# A nanobody against a bacterial sterol carrier protein

Target sequence: MDCRTLFTEMATRFDGTAAGDWQAVFLFLIDGSNGGEFVLRIGGGVCEVTEGRTDDATTTITTSDETWLGIVDGSVNPMTAFMTGKVKVAGNMGDVMKLQDPSLFRRD

Starting nanobody (VHH): DVQLVESGGGLVQAGGSLRLSCAASGFTFSDDFMYWGRQAPGKGREWVSGIDPYYGYTAYASSVKGRFTISRDNAKNTLYLQMNNLKPEDTALYYCVKLKMNGEYEVNGLSDFDYWGQGTQVTVSS

Here is the predicted structure of the unmutated complex.
């Protein structure tokens, strides 16, 4: 599965009411043939995904397409991936943890 | 001030069990990622187990998975590590560690940006 599709679906699952006044700008740098560069902008109860890079990210997440797909489908524990260096984070870890909150990003 | 005080270490026979505790103060314990690290003689520090603050997800190093259980009690500001079926290879100084939850620094692992306690010694005899 292409990571572009995963980020687009993630954005559609966002619950702006649950998010309240949360603001964050994520830059995802996903290597591999199914990866890419993605910006996730959260603010004003809206989550927007665009493709490409930005200079204003508050948090940058760097990983492989295999690792990210595994995190999304539940086959890879995201904490284990972080602890073993398969996911790198620069910025706000609290914001990174909110990406896993089912009240903010619905699991269907 | 962030303070992390480990206890519960000691000398134990191989196959035995110990429960480590970490008393935390100086921060909002319930909001922070907590983990255990260790340092064996002559080796670098390594992570052992972690627990997230929001969902209770846990992770374990492959060398301890199935034998160690991390837990937290937010009412007591206390982190625990239940260590079962201990092996001589588990001999180390065990550290309670909190992850910095916000920062402008790159985090590629745990050692550069985390708060570490003083450690509690675990010695496993054959």
């Amino acid at each position: 599965m292409d990571c572009r599709t995963l980020f687009t679906e993630m954005a559609t699952r966002f619950d702006g009411t649950a998010a309240g006044d949360w603001q964050a700008v994520f830059l995802f740098l996903i290597d591999g043939s199914n990866g890419g560069e993605f910006v996730l902008r959260i603010g004003g109860g809206v989550c927007e995904v665009t493709e490409g890079r930005t200079d204003d990210a508050t948090t940058t997440i760097t990983t492989s397409d295999e690792t990210w797909l595994g995190i999304v489908d539940g086959s890879v524990n995201p904490m284990t991936a972080f602890m073993t260096g398969k996911v790198k984070v620069a910025g706000n870890m609290g914001d990174v943890m909110k990406l896993q909150d089912p009240s903010l990003f619905r699991r269907d | 001030d962030v303070q992390l005080v480990e206890s519960g270490g000691g000398l134990v026979q191989a196959g035995g069990s110990l429960r480590l505790s970490c008393a935390a103060s100086g921060f909002t314990f319930s909001d922070d990622f907590m983990y255990w690290g260790r340092q064996a003689p002559g080796k670098g520090r390594e992570w052992v187990s972690g627990i997230d603050p929001y969902y209770g997800y846990t992770a374990y190093a492959s060398s301890v998975k199935g034998r160690f259980t991390i837990s937290r009690d937010n009412a007591k500001n206390t982190l625990y590590l239940q260590m079962n079926n201990l092996k001589p290879e588990d001999t180390a100084l065990y550290y309670c560690v909190k992850l910095k939850m916000n920062g402008e620094y790159e985090v590629n692992g745990l050692s550069d940006f985390d708060y570490w306690g003083q450690g509690t010694q675990v010695t496993v005899s054959s």

The site on this sterol carrier protein is rich in methionine. Two helical stretches present M79, F82 and M83, then M93, M97 and Q100. Nearby lie a strand, K88 to A90, and a loop holding D101 and P102. The nanobody approaches with all three binding loops, CDR1 to CDR3, and its framework residue W47.

Structures and outcomes are all computed, not measured: a change in binding means a change in how a structure prediction model rates the interface. Each design alters the best design so far and is compared with it. Numbering is sequential along each chain, not an antibody scheme.

## CDR2 and CDR3 around the site

A59P with V107P is predicted to bind far worse, and yields no reliable complex. In the starting nanobody, A59 rests against the target's M79 and T80, while V107 touches target F82 and pairs backbones with target V89. Proline lacks a backbone NH and restricts the chain's shape, so either substitution could be disruptive.

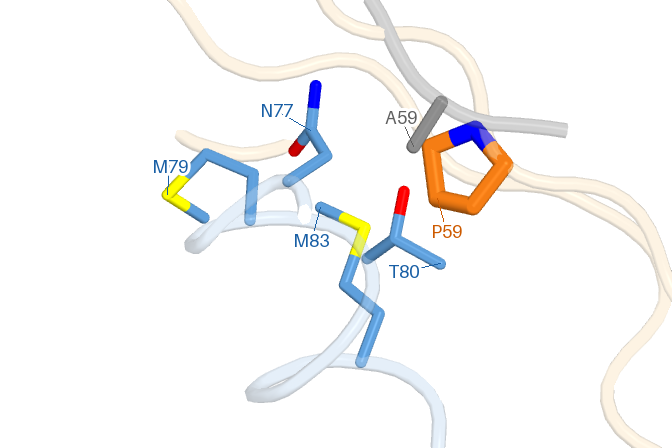
A59P near target N77, M79, T80 and M83, with the old side chain gray, the new one orange and target residues blue. In every panel, a dashed line is a polar contact in that particular model; a bond that most other predictions lack is treated as absent in the text.

G103A, in CDR3, scores below the start, with an uncertain placement. The glycine only grazes the target's G91, so contacts explain little. The loop may need a bend that glycine makes easily.

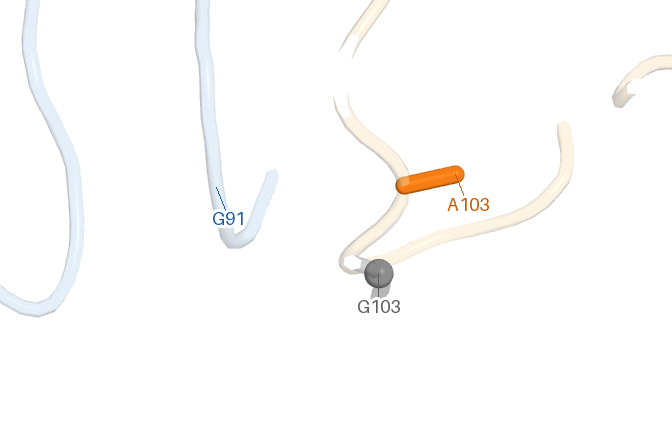
G103A laid onto the earlier pose, beside target G91.

Y55F with L99F is also predicted to bind worse, without a dependable pose. CDR2's Y55 lies along the target's Q100, D101 and P102 and hydrogen-bonds to D101; CDR3's L99 meets target F82 and M93. One substitution removes a hydroxyl and the other adds bulk, and this design cannot separate their effects.

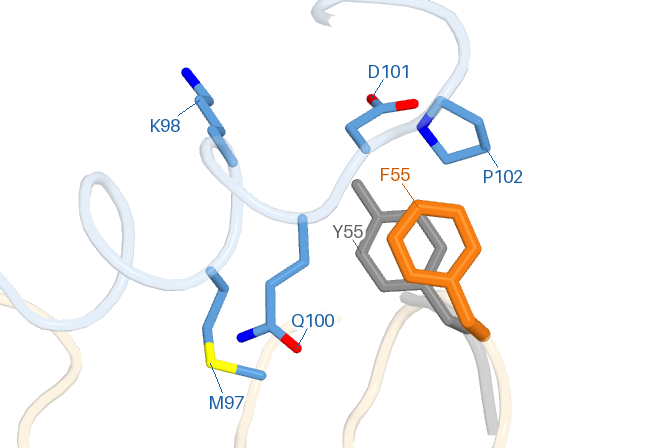
Y55F laid onto the earlier pose, near target Q100, D101 and P102.

I51V, in CDR2, scores about level with the start and is not kept. Both side chains merely brush the target's M79, so the missing carbon seems to matter little.

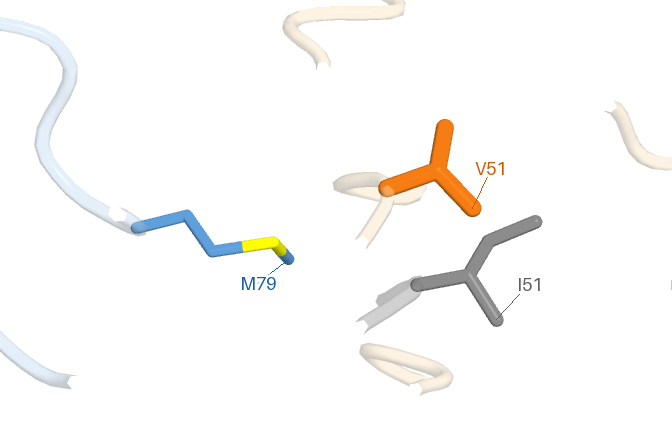
I51V beside target M79.

Y54S is predicted to bind worse, and the model cannot place it reliably. CDR2's Y54 leans on the target's M97. Aromatic rings suit methionine's polarizable sulfur, and little serine probably cannot replace that contact.

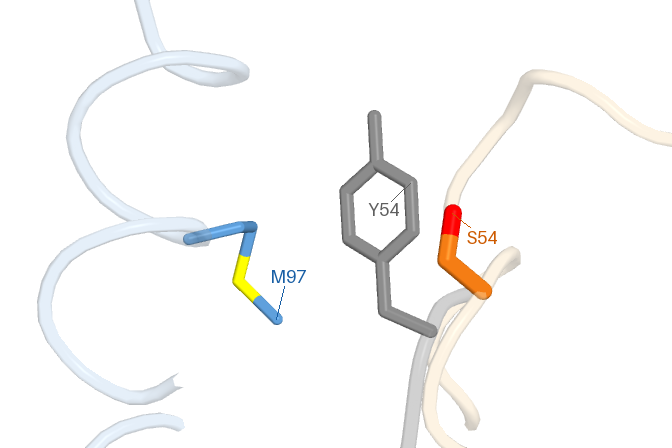
Y54S beside target M97.

N102D with N108S leaves predicted binding about unchanged, so the start remains the best design so far. In this CDR3 pair, position 102 skims the target's G91 and N92 either way, and neither residue at 108 holds a steady contact.

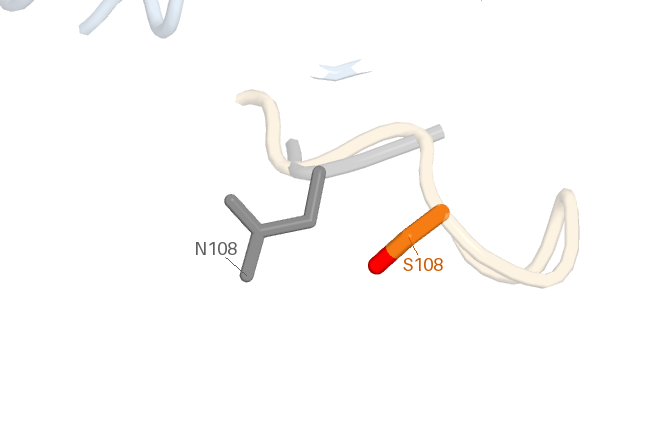
N108S with the old binder laid onto the new pose and no target residue close enough to draw.

Y55F alone scores above the start and becomes the best design so far. The phenylalanine stays against the target's D101 and P102, giving up the hydrogen bond to D101 and the contact with target Q100. The ring seems to matter more than the hydroxyl, which may not repay the cost of shedding water. This also points to L99F as the problem in the earlier pair.

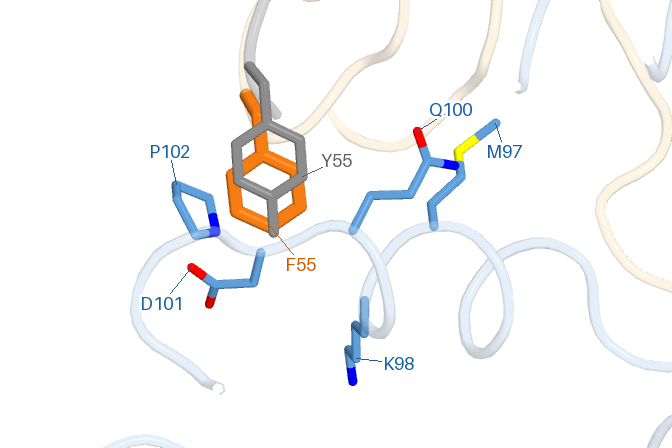
Y55F near target Q100, D101 and P102.

## The face over M79 and M97

Combining F33E, A59N, L99V and Y105E is predicted to bind far worse, with no trustworthy pose. Beforehand, CDR1's F33 covers the target's M79, M83 and M97, and A59 touches M79. L99 and Y105 both meet target F82 and M93, and Y105 also pairs backbones with target V89. Charges on such a greasy surface are likely costly, though no single substitution can be blamed.

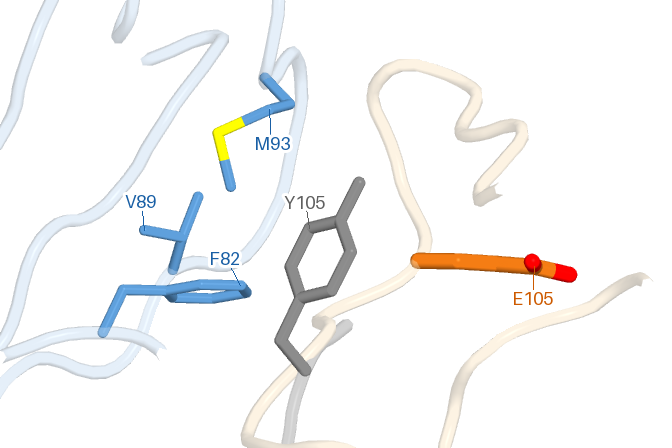
Y105E laid onto the earlier pose, near target F82, V89 and M93.

D31K with D52Q scores above the best design so far, and both are carried forward. CDR2's D52 only grazes the target's M79 and M97, whereas Q52 settles against both and hydrogen-bonds to target Q100. In CDR1, position 31 goes from no steady contact to brushing M97. A longer, neutral side chain plausibly suits the methionines better, but the pair is not tested separately.

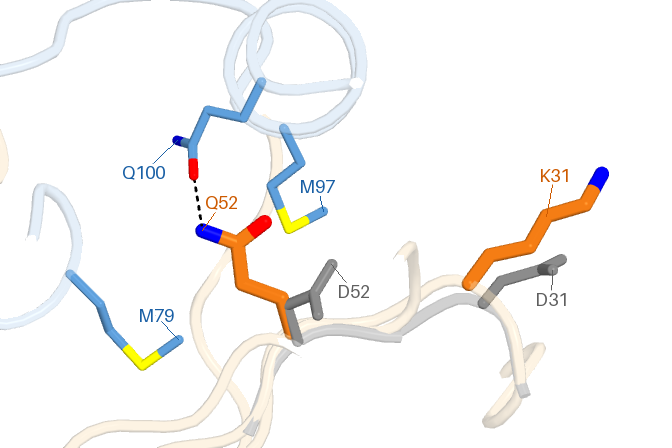
D52Q and D31K near target M79, M97 and Q100.

F33Y with Y57L is predicted to bind far worse. Y33 keeps the target's M79, trades M83 for M97 and hydrogen-bonds to Q100. In CDR2, L57 turns to target P78 and M79, abandoning the tyrosine's contact with Q100 and its bond to that residue's backbone. The binder's Q52 and M101 also lose side-chain contacts with target methionines. The new bond apparently cannot offset this reshuffling.

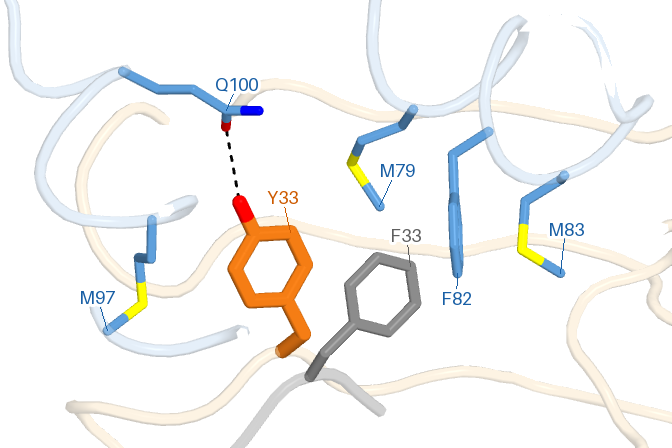
F33Y among target M79, F82, M83, M97 and Q100.

Together, F33R, P53A, T58R and G103D score far below the best design so far and leave the pose unresolved. F33 and CDR2's P53 had covered target methionines, while T58 and G103 made backbone hydrogen bonds to the target's N77 and G91. Arginine is a poor chemical match for the methionines, but any of the four could contribute.

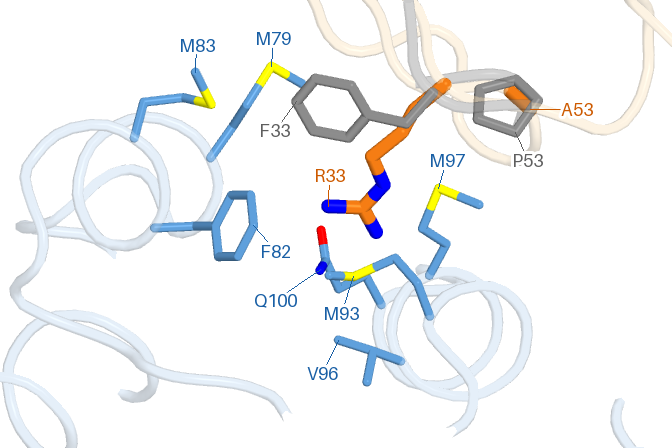
F33R and P53A laid onto the earlier pose, near target M79, M83 and M97.

## CDR3 and its neighbors around F82 and M83

The set D32S, N102D, G109P and L110G is predicted to bind better and becomes the best design so far. In CDR3, G109's backbone bond to the target's F82 gives way to a proline ring nestled against F82 and M83, and the binder's N108 now bonds to F82's backbone. Position 110 loses a faint touch on M83, and the binder's L99 lets go of target M93. Position 32 stays clear of the target, and 102 stays marginal. Proline may add nonpolar contact while stiffening the loop, though the credit belongs to the set.

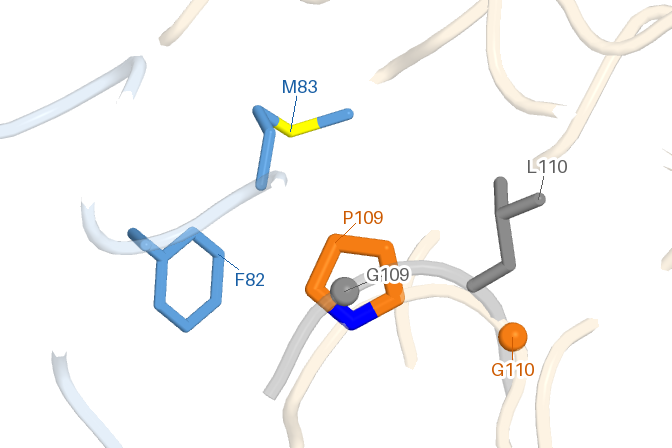
G109P and L110G beside target F82 and M83.

F33Y, Y35W, P53F and Y105R together are predicted to bind far worse. The substituted positions keep nearly the same partners: 33 spans the target's methionines and F82, 35 meets M83, 53 meets M97, and 105 hovers near A90 and G91. Elsewhere, the binder's Y57 loses side-chain contact with target M79 and Q100, and N108 loses its bond to F82. Larger rings may be pushing their neighbors out of place.

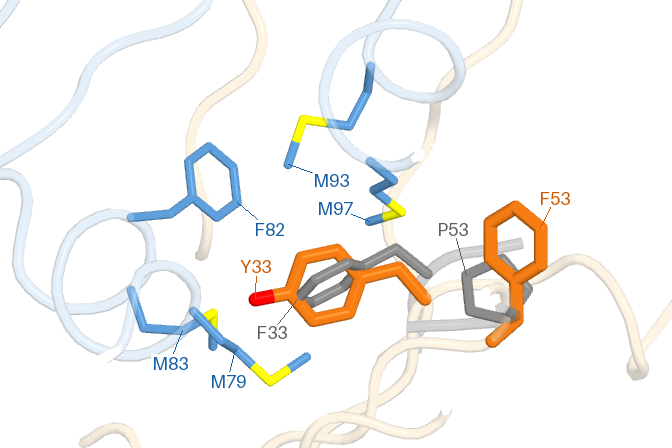
F33Y and P53F near target M79, F82, M83, M93 and M97.

Y35L, Y54M, L99V and V107Q also score far below the best design so far. L35 and M54 still reach the target's M83 and M97, but the shorter V99 loses target F82. Q107 shifts to target G85, giving up valine's backbone pairing and side-chain contact with V89. These CDR3 losses are plausible causes, though neither is isolated.

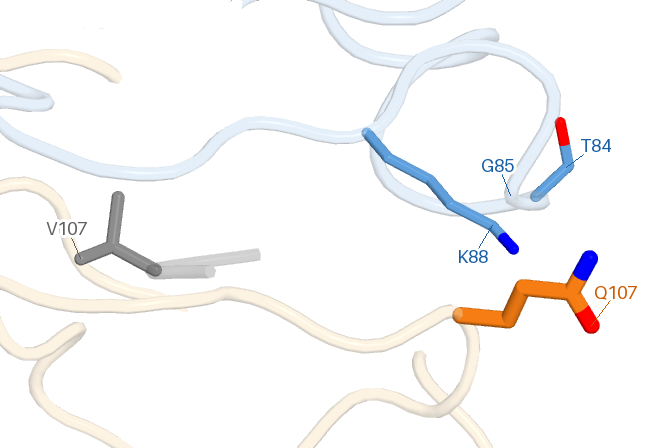
V107Q with the old binder laid onto the new pose, near target T84, G85 and K88.

L99N by itself is predicted to bind far worse. Leucine sits against the target's F82; asparagine leaves it and only brushes target M93, while the binder's N108 loses its bond to F82 and E106 slips off target K88. With phenylalanine and valine also appearing only in losing designs, this spot seems to need both leucine's shape and its nonpolar character.

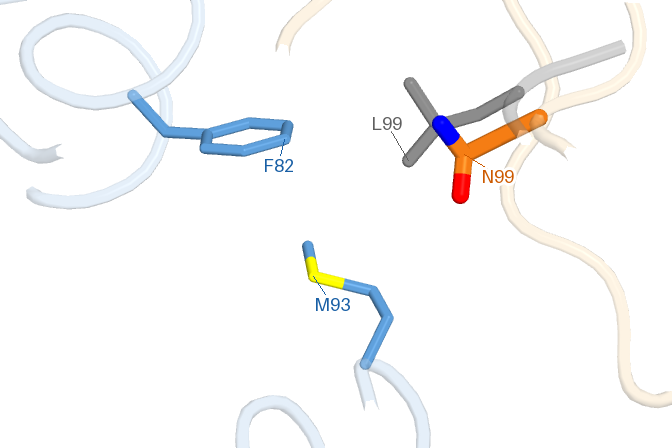
L99N near target F82 and M93.

## The rim, from P102 to K88

F55G scores far below the best design so far. The ring had lain across the target's Q100, D101 and P102, and glycine retains just a faint touch on Q100. The binder's Y57 also loses its bond to Q100's backbone. The hydroxyl at 55 was dispensable, but the ring appears to anchor this edge.

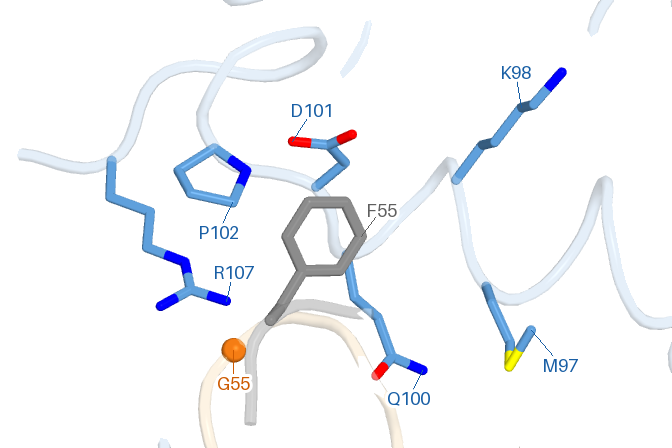
F55G near target Q100, D101 and P102.

Y105F makes little difference to predicted binding and is not kept. In the current CDR3 arrangement, either ring only skims the target's V89, A90 and G91, leaving the hydroxyl no evident job.

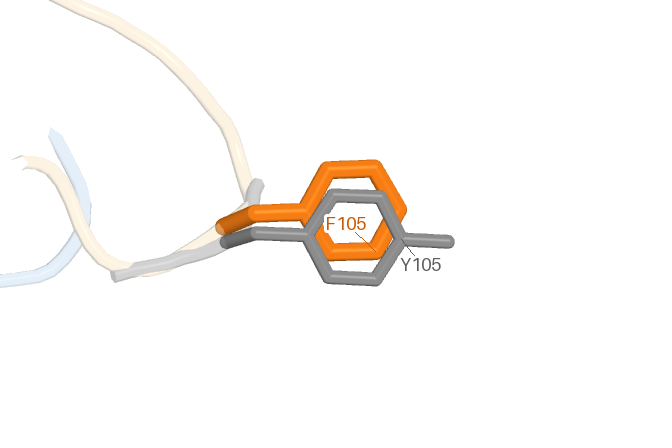
Y105F, with no target residue close enough to draw.

G50L, Y57L, M101N and E106Y in combination are predicted to bind far worse. L50 makes fuller contact with the target's M79 and M83, and Y106 keeps target K88. However, L57 cannot make tyrosine's bond to target Q100, and N101 keeps the backbone pairing with target M93 but loses side-chain contact with M93 and M97. The binder's F33 also leaves M79, perhaps crowded by L50. The individual effects remain unknown.

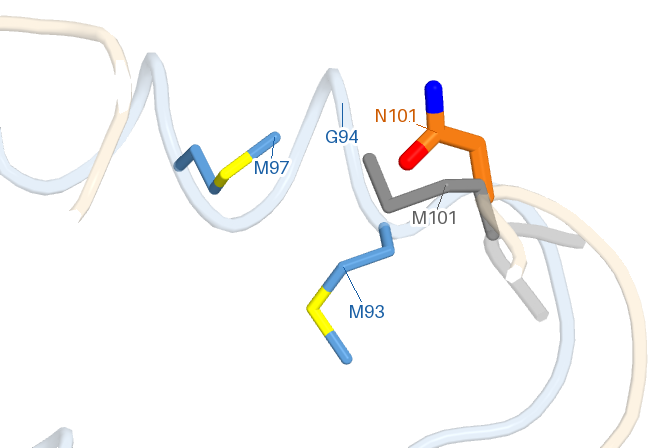
M101N near target M93, G94 and M97.

## What this target wants

The overall best design carries D31K, D32S, D52Q, Y55F, N102D, G109P and L110G. It is predicted to bind far better than the start, with a confidently modelled interface.

Its sequence: DVQLVESGGGLVQAGGSLRLSCAASGFTFSKSFMYWGRQAPGKGREWVSGIQPYFGYTAYASSVKGRFTISRDNAKNTLYLQMNNLKPEDTALYYCVKLKMDGEYEVNPGSDFDYWGQGTQVTVSS

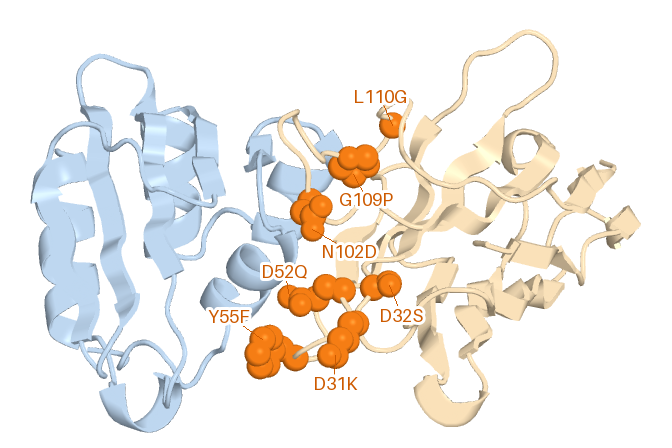
The whole final complex, with the target pale blue, the binder pale orange and side chains that differ from the start as orange spheres.

The predictions favor a close-fitting, nonpolar cover for the target's methionines and F82. The binder's F33 is its center, joined by Y35, W47, P53, Y54, L99, M101 and P109. Single substitutions give the clearest support for a ring at 54, phenylalanine at 55 against target P102, leucine at 99 against target F82, and glycine at 103.

Polar contacts surround that core. The binder's Q52 and Y57 hydrogen-bond to target Q100, and T58 to N77. Binder M101, G103 and V107 pair backbones with target M93, G91 and V89, while N108 bonds to the target backbone at F82, V87 and V89. Binder positions 51, 102 and 105 appear to tolerate conservative changes.

The predictions disfavor stripping the rings from 54 or 55 and making 99 polar. With less certainty, since the evidence comes from combinations, they also disfavor charge or a hydroxyl at 33, leucine at 57, extra bulk in the core, and disturbing the backbone pairing at 107.